# Shaping a nanobody against a Streptomyces anti-sigma factor antagonist

The target, an anti-sigma factor antagonist from Streptomyces: MFSIEVRSTAPASVLVVRGELDFDSVVQLDEAAARLLDEADGQGALVVVDCTALDFCDSSGIGCFVRIYQRLAAHGGELRLAAVPATVARAFSLTGLDQAIGVHGTMEAALASGSGGHGSDSGGSAPSASLSAER

The starting nanobody: EVQLVESGGGVVQPGRSLRLSCAASGFTISGYLMHWVRQAPGKGLEWIGWILEDGVTLYNPSLKSLVTISRDDSTNTLYLQMNSLRAEDTAIYYCARTIFYRTGGVYTYWGKGTLVTVSS

The site was mostly helical. Target Ile62, Val66, Thr95, Leu97 and Ala100 formed a largely nonpolar patch facing the binder's CDR2 loop, bordered by polar target residues Ser59, Arg67 and Gln70. CDR3 lay against target Phe56, Asp58, Ala91 and Leu94.

All structures and outcomes here are computed predictions, unverified by experiment. Each design was made from the best one so far, the reference, and compared with it. Mutations, always in the binder, were carried forward only when a design became the reference.

## 1. Trp50→Tyr + Thr108→Val

Trp50 in CDR2 rested on target Ile62, Val66 and Thr95 and hydrogen-bonded to the Thr95 backbone. Thr108 in CDR3 shared a backbone hydrogen bond with target Glu134. The pair was predicted to be tolerated, leaving the reference in place.

Both bonds disappeared, but Tyr50 covered the same residues and Val108 met target Leu94. Aromatic coverage may have mattered more at position 50 than the hydrogen bond.

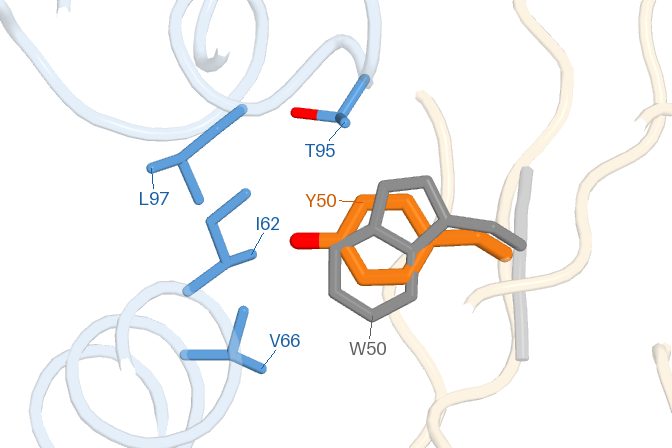
Trp50→Tyr, with the old side chain gray, the new one orange, and target Ile62, Val66, Thr95 and Leu97 blue. Here and below, any dashes link polar atoms that lie close in one sampled model; some don't hold up in repeat predictions, and the text doesn't count them.

## 2. Leu33→Trp + Tyr109→Phe

Leu33 in CDR1 lay against target Ser59, while Tyr109 in CDR3 grazed target Ser132 and Glu134. This design was predicted to bind more weakly.

Trp33 additionally reached target Ile62 and Thr95, and Phe109 brushed target Arg135. However, binder Phe100 lost target Thr95, and binder Thr57 lost its backbone hydrogen bond to target Gln70. The bulky indole may have gained contacts at its neighbours' expense.

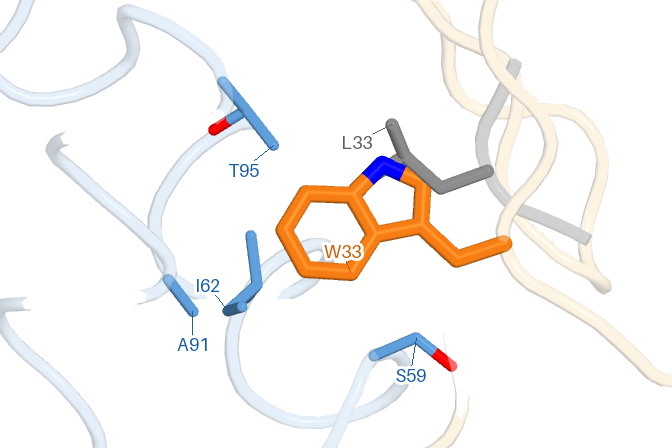
Leu33→Trp beside target Ser59, Ile62, Ala91 and Thr95.

## 3. Leu33→Asn + Leu52→Tyr

Leu33 contacted target Ser59, and Leu52 in CDR2 lightly touched target Ser59 and Gly63. Replacing both brought a large predicted loss.

The complex could not be placed reliably, so contacts offered no explanation. Lost nonpolar surface at 33 or crowding at 52 were both possible.

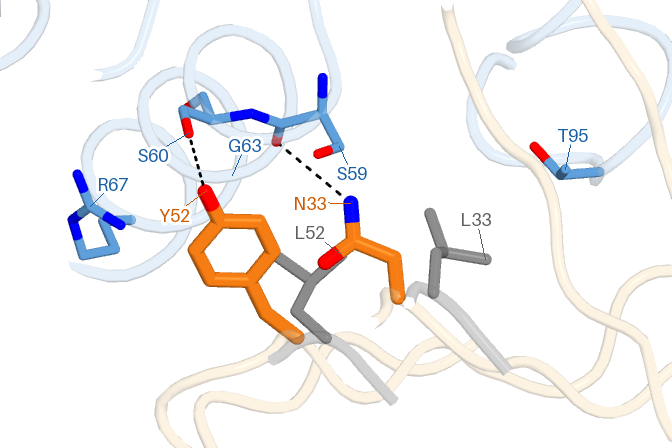
Leu33→Asn + Leu52→Tyr with target Ser59, Ser60, Gly63, Arg67 and Thr95.

## 4. Tyr109→Asn

Tyr109 only skimmed target Ser132 and Glu134, near that chain's end. With asparagine there, predicted binding was essentially unchanged, and the reference stood.

Asn109 made no lasting target contact, suggesting that the ring had contributed little.

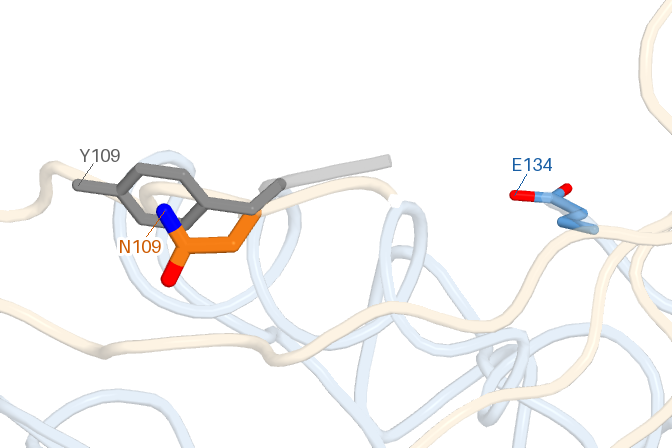
Tyr109→Asn with target Glu134.

## 5. Arg102→Gly

Arg102 in CDR3 formed salt bridges with target Glu20 and Asp22 and leaned on target Phe56. Glycine was predicted to be damaging.

Gly102 merely grazed target Phe56, Cys57 and Asp58. The binder shifted, and its Trp50 and Val56 parted from target Val66. Losing the charge pairing, perhaps along with a more flexible loop, probably unsettled the wider interface.

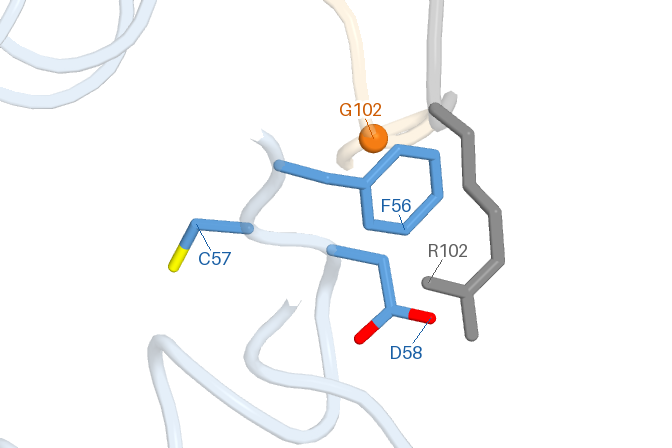
Arg102→Gly near target Phe56, Cys57 and Asp58, with the old binder superimposed on the new pose.

## 6. Val56→Leu

Val56 in CDR2 touched target Val66. With leucine, the design was predicted to bind much more tightly, and it became the reference.

Leu56 spanned target Gly63, Val66 and Arg67. Glycine leaves a hollow on a helix face, and the longer side chain probably reached into it while meeting the arginine's nonpolar stem. The predicted gain came even though binder Thr57 lost its hydrogen bond to target Gln70.

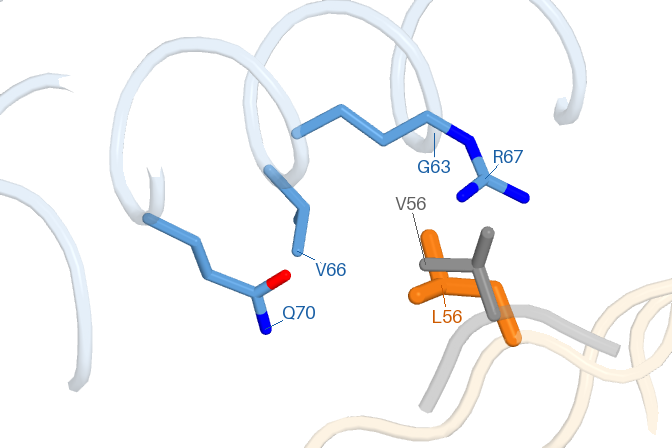
Val56→Leu against target Gly63, Val66, Arg67 and Gln70.

## 7. Thr57→Ala + Leu58→Gly

In CDR2, Thr57 now only brushed target Gln70, while Leu58 sat on target Val66 and Ala100. This pair was predicted to be severely damaging.

No dependable bound arrangement emerged. Stripping the leucine side chain from the nonpolar patch was a plausible cause, although the mutations were not tested separately.

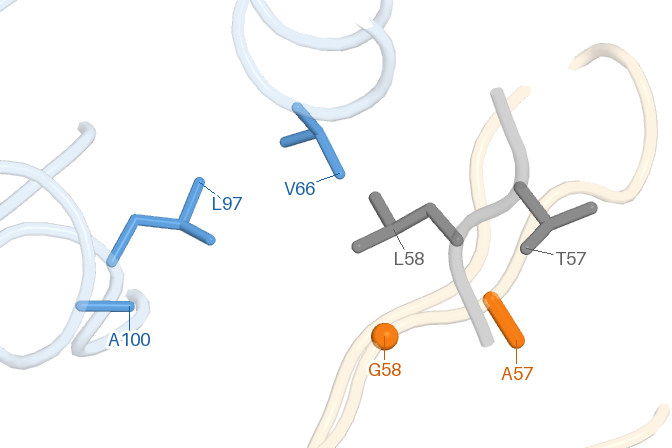
Thr57→Ala + Leu58→Gly with target Val66, Leu97 and Ala100.

## 8. Leu58→Phe + Thr108→Asn

Leu58 covered target Val66 and Ala100, and Thr108 made glancing contact with target Leu94. The result was a predicted gain, and both mutations joined Leu56 in the reference.

Phe58 kept the same partners, Asn108 skimmed target Leu94, Leu131 and Glu134, and binder Val106 reached target Arg90. The broad ring may have covered the patch more fully, but neither mutation could be credited alone.

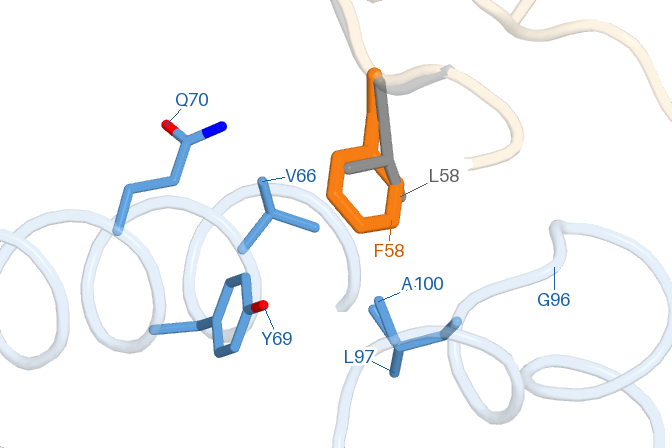
Leu58→Phe near target Val66, Tyr69, Leu97 and Ala100, with the old binder superimposed on the new pose.

## 9. Trp50→Val + Phe58→Ile

Trp50 lay across target Ile62, Val66 and Thr95, and Phe58 across target Val66 and Ala100. Without these rings, the nanobody was predicted to bind far more weakly.

Val50 scarcely reached target Thr95 and Leu97, and the binder shifted. Ile58 retained the old partners and added target Tyr69. Since tyrosine had been tolerated at 50, lost bulk there seemed the likelier cause.

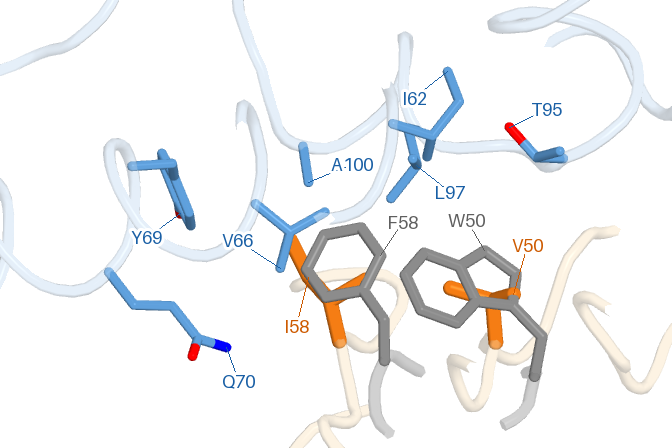
Trp50→Val + Phe58→Ile with target Ile62, Val66, Tyr69, Thr95 and Ala100.

## 10. Leu52→Ile + Leu56→Trp

Leu52 grazed target Ser59 and Gly63, while Leu56 nestled against target Gly63, Val66 and Arg67. A large predicted loss followed.

Ile52 made the same faint contacts, but Trp56 held only target Arg67. The indole was probably too large for the hollow that leucine had occupied.

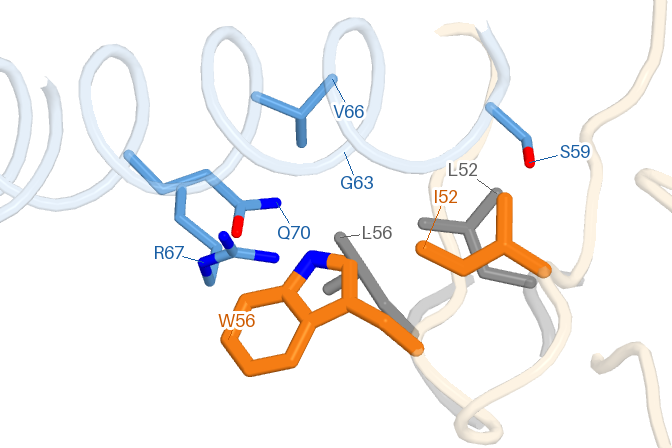
Leu52→Ile + Leu56→Trp beside target Ser59, Gly63, Val66, Arg67 and Gln70.

## 11. Leu33→Ile + Thr57→Leu

Leu33 rested on target Ser59, and Thr57 was just within reach of target Gln70. Predicted binding stayed about level, so neither mutation was kept.

Ile33 still met target Ser59, and the Leu57 backbone hydrogen-bonded to target Gln70. Such a bond needs no threonine hydroxyl, which may explain why leucine was acceptable.

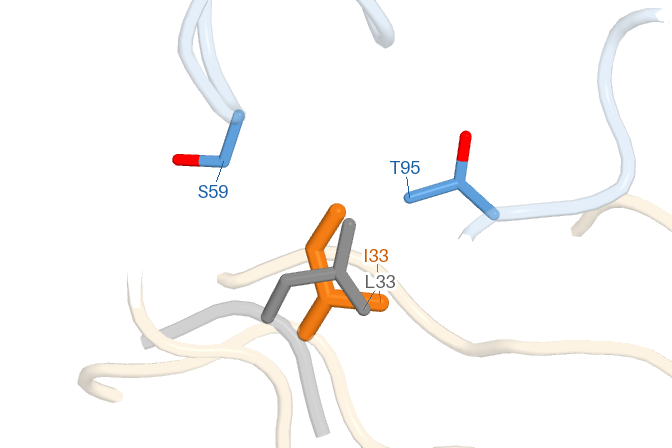
Leu33→Ile with target Ser59 and Thr95.

## 12. Leu33→Ile + Leu52→Asn

Leu33 again started against target Ser59, with Leu52 loosely touching target Ser59 and Gly63. This combination was predicted to be advantageous and became the reference.

Ile33 added target Ile62, while Asn52 only brushed target Gly63. The binder resettled, bringing its Phe58 onto target Tyr69 and its Pro61 onto target Ala100, and restoring its Thr57 bond to target Gln70. Because Ile33 had brought no gain in design 11, the small polar residue at 52 may have enabled this shift, alone or together with isoleucine.

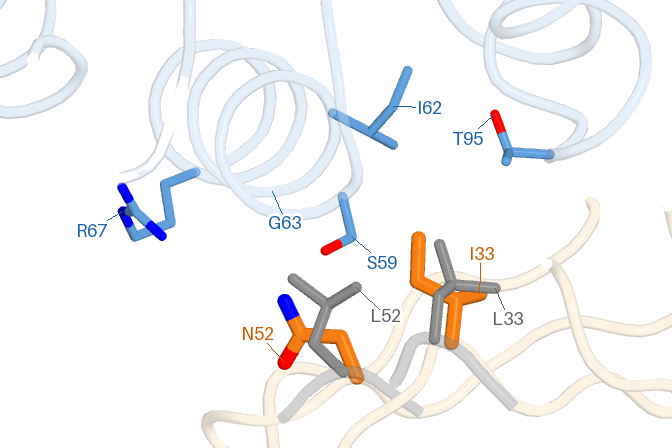
Leu33→Ile + Leu52→Asn near target Ser59, Ile62, Gly63, Arg67 and Thr95.

## 13. Leu56→Trp + Val106→Ile

Leu56 contacted target Gly63, Val66 and Arg67. Val106 in CDR3 lay on target Arg90, Ala91 and Leu94, its backbone hydrogen-bonded to that arginine. The design was predicted to bind much more weakly.

Ile106 kept the bond but packed only against target Ala91 and Leu94. Trp56 hydrogen-bonded to target Gln70, yet again gave up target Gly63 and Val66. The parallel with design 10 pointed to a poorly fitting tryptophan.

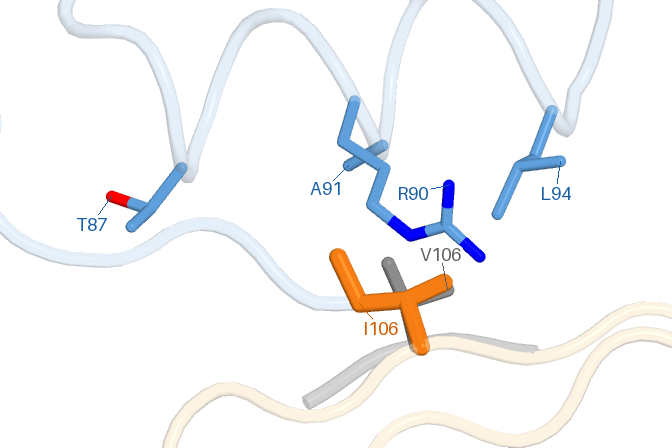
Val106→Ile near target Thr87, Arg90, Ala91 and Leu94, with the old binder superimposed on the new pose.

## 14. Ile29→Val + Tyr107→Thr

Ile29 in CDR1 had no consistent target partner, and Tyr107 in CDR3 skimmed target Leu94. The mutations were predicted to be tolerated but were not retained.

Val29 and Thr107 left those contacts unchanged, as expected of peripheral positions.

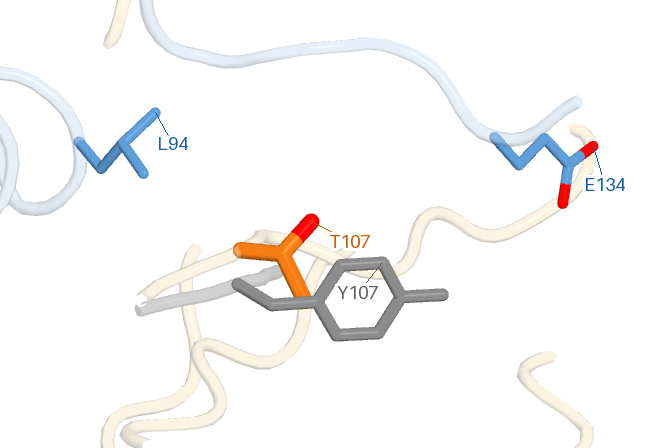
Tyr107→Thr with target Leu94 and Glu134.

## 15. Phe58→Tyr + Tyr107→Ile

Phe58 sat among target Val66, Tyr69, Leu97 and Ala100, while Tyr107 grazed target Leu94. The outcome was a predicted loss.

Ile107 remained peripheral. Tyr58 kept the ring's partners and hydrogen-bonded to the backbones of target Leu97 and Ala100, but binder Asp54 lost its salt bridge with target Arg67. The new bonds may not have repaid that loss and the cost of removing water from the hydroxyl.

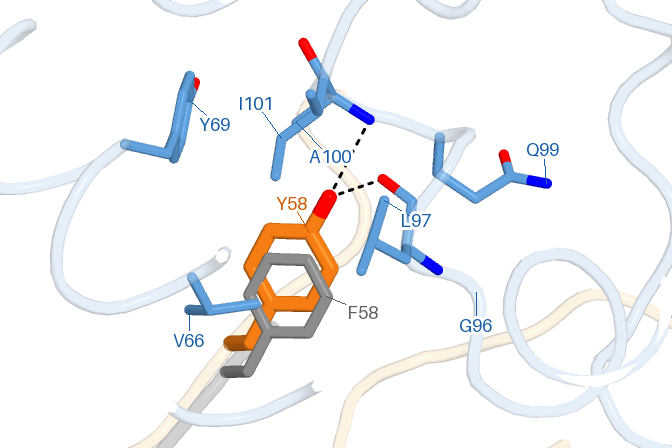
Phe58→Tyr among target Val66, Tyr69, Leu97 and Ala100.

## 16. Phe100→Tyr + Asn108→Val

Phe100 in CDR3 touched target Cys57, Asp58, Ser59 and Ile62. Asn108 lay against target Leu94 and hydrogen-bonded to its backbone. Neither a gain nor a loss was predicted, and the reference stayed.

Tyr100 exchanged target Cys57 and Ile62 for target Phe56, Ala91 and Thr95, while Val108 lost the hydrogen bond. Together with design 1, this suggested that position 108 did not require a polar side chain.

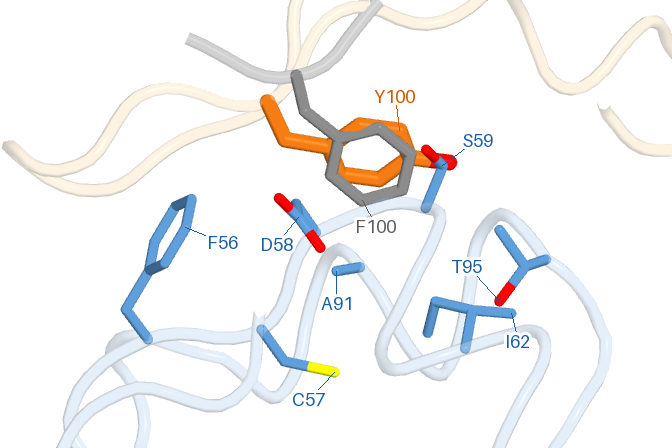
Phe100→Tyr with target Phe56, Cys57, Asp58, Ser59, Ile62, Ala91 and Thr95.

## What the target wants from a binder

Design 12 was the best overall, carrying Leu33→Ile + Leu52→Asn + Val56→Leu + Leu58→Phe + Thr108→Asn. It was predicted to bind far more tightly than the start, with a confidently modelled interface.

Its sequence: EVQLVESGGGVVQPGRSLRLSCAASGFTISGYIMHWVRQAPGKGLEWIGWINEDGLTFYNPSLKSLVTISRDDSTNTLYLQMNSLRAEDTAIYYCARTIFYRTGGVYNYWGKGTLVTVSS

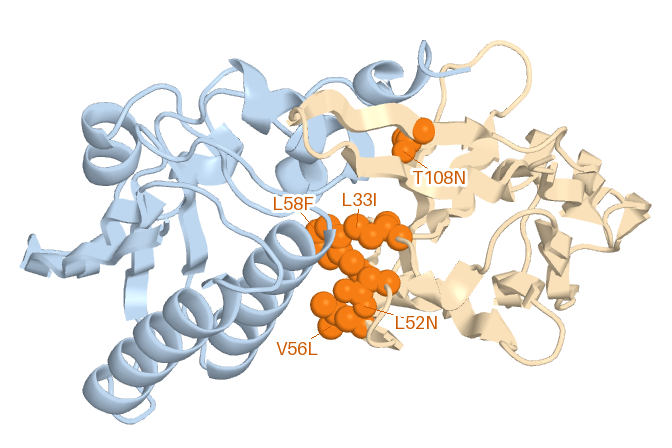
The final complex, with the target pale blue, the binder pale orange and side chains differing from the start as orange spheres.

The predictions favored well-fitted nonpolar CDR2 side chains around target Val66: an aromatic ring at 50, leucine at 56 and phenylalanine at 58. Of these, only leucine was isolated by a single mutation. Isoleucine at 33 paired with asparagine at 52 was also favored.

Around this core, the best design kept binder Glu53 and Asp54 as polar partners of target Ser59 and Arg67, an aromatic ring at 100, and Val106 against target Leu94. Arginine was preferred to glycine at 102 in the starting pose, although its salt bridges were absent from the final interface. Binder positions 29, 57, 107, 108 and 109 each accepted some change.

The predictions argued against tryptophan at 33 or 56, valine at 50, glycine or tyrosine at 58, and Asn33 combined with Tyr52, though all were tested in pairs. Overall, they favored a snug fit on the nonpolar patch over extra bulk or added hydrogen bonds.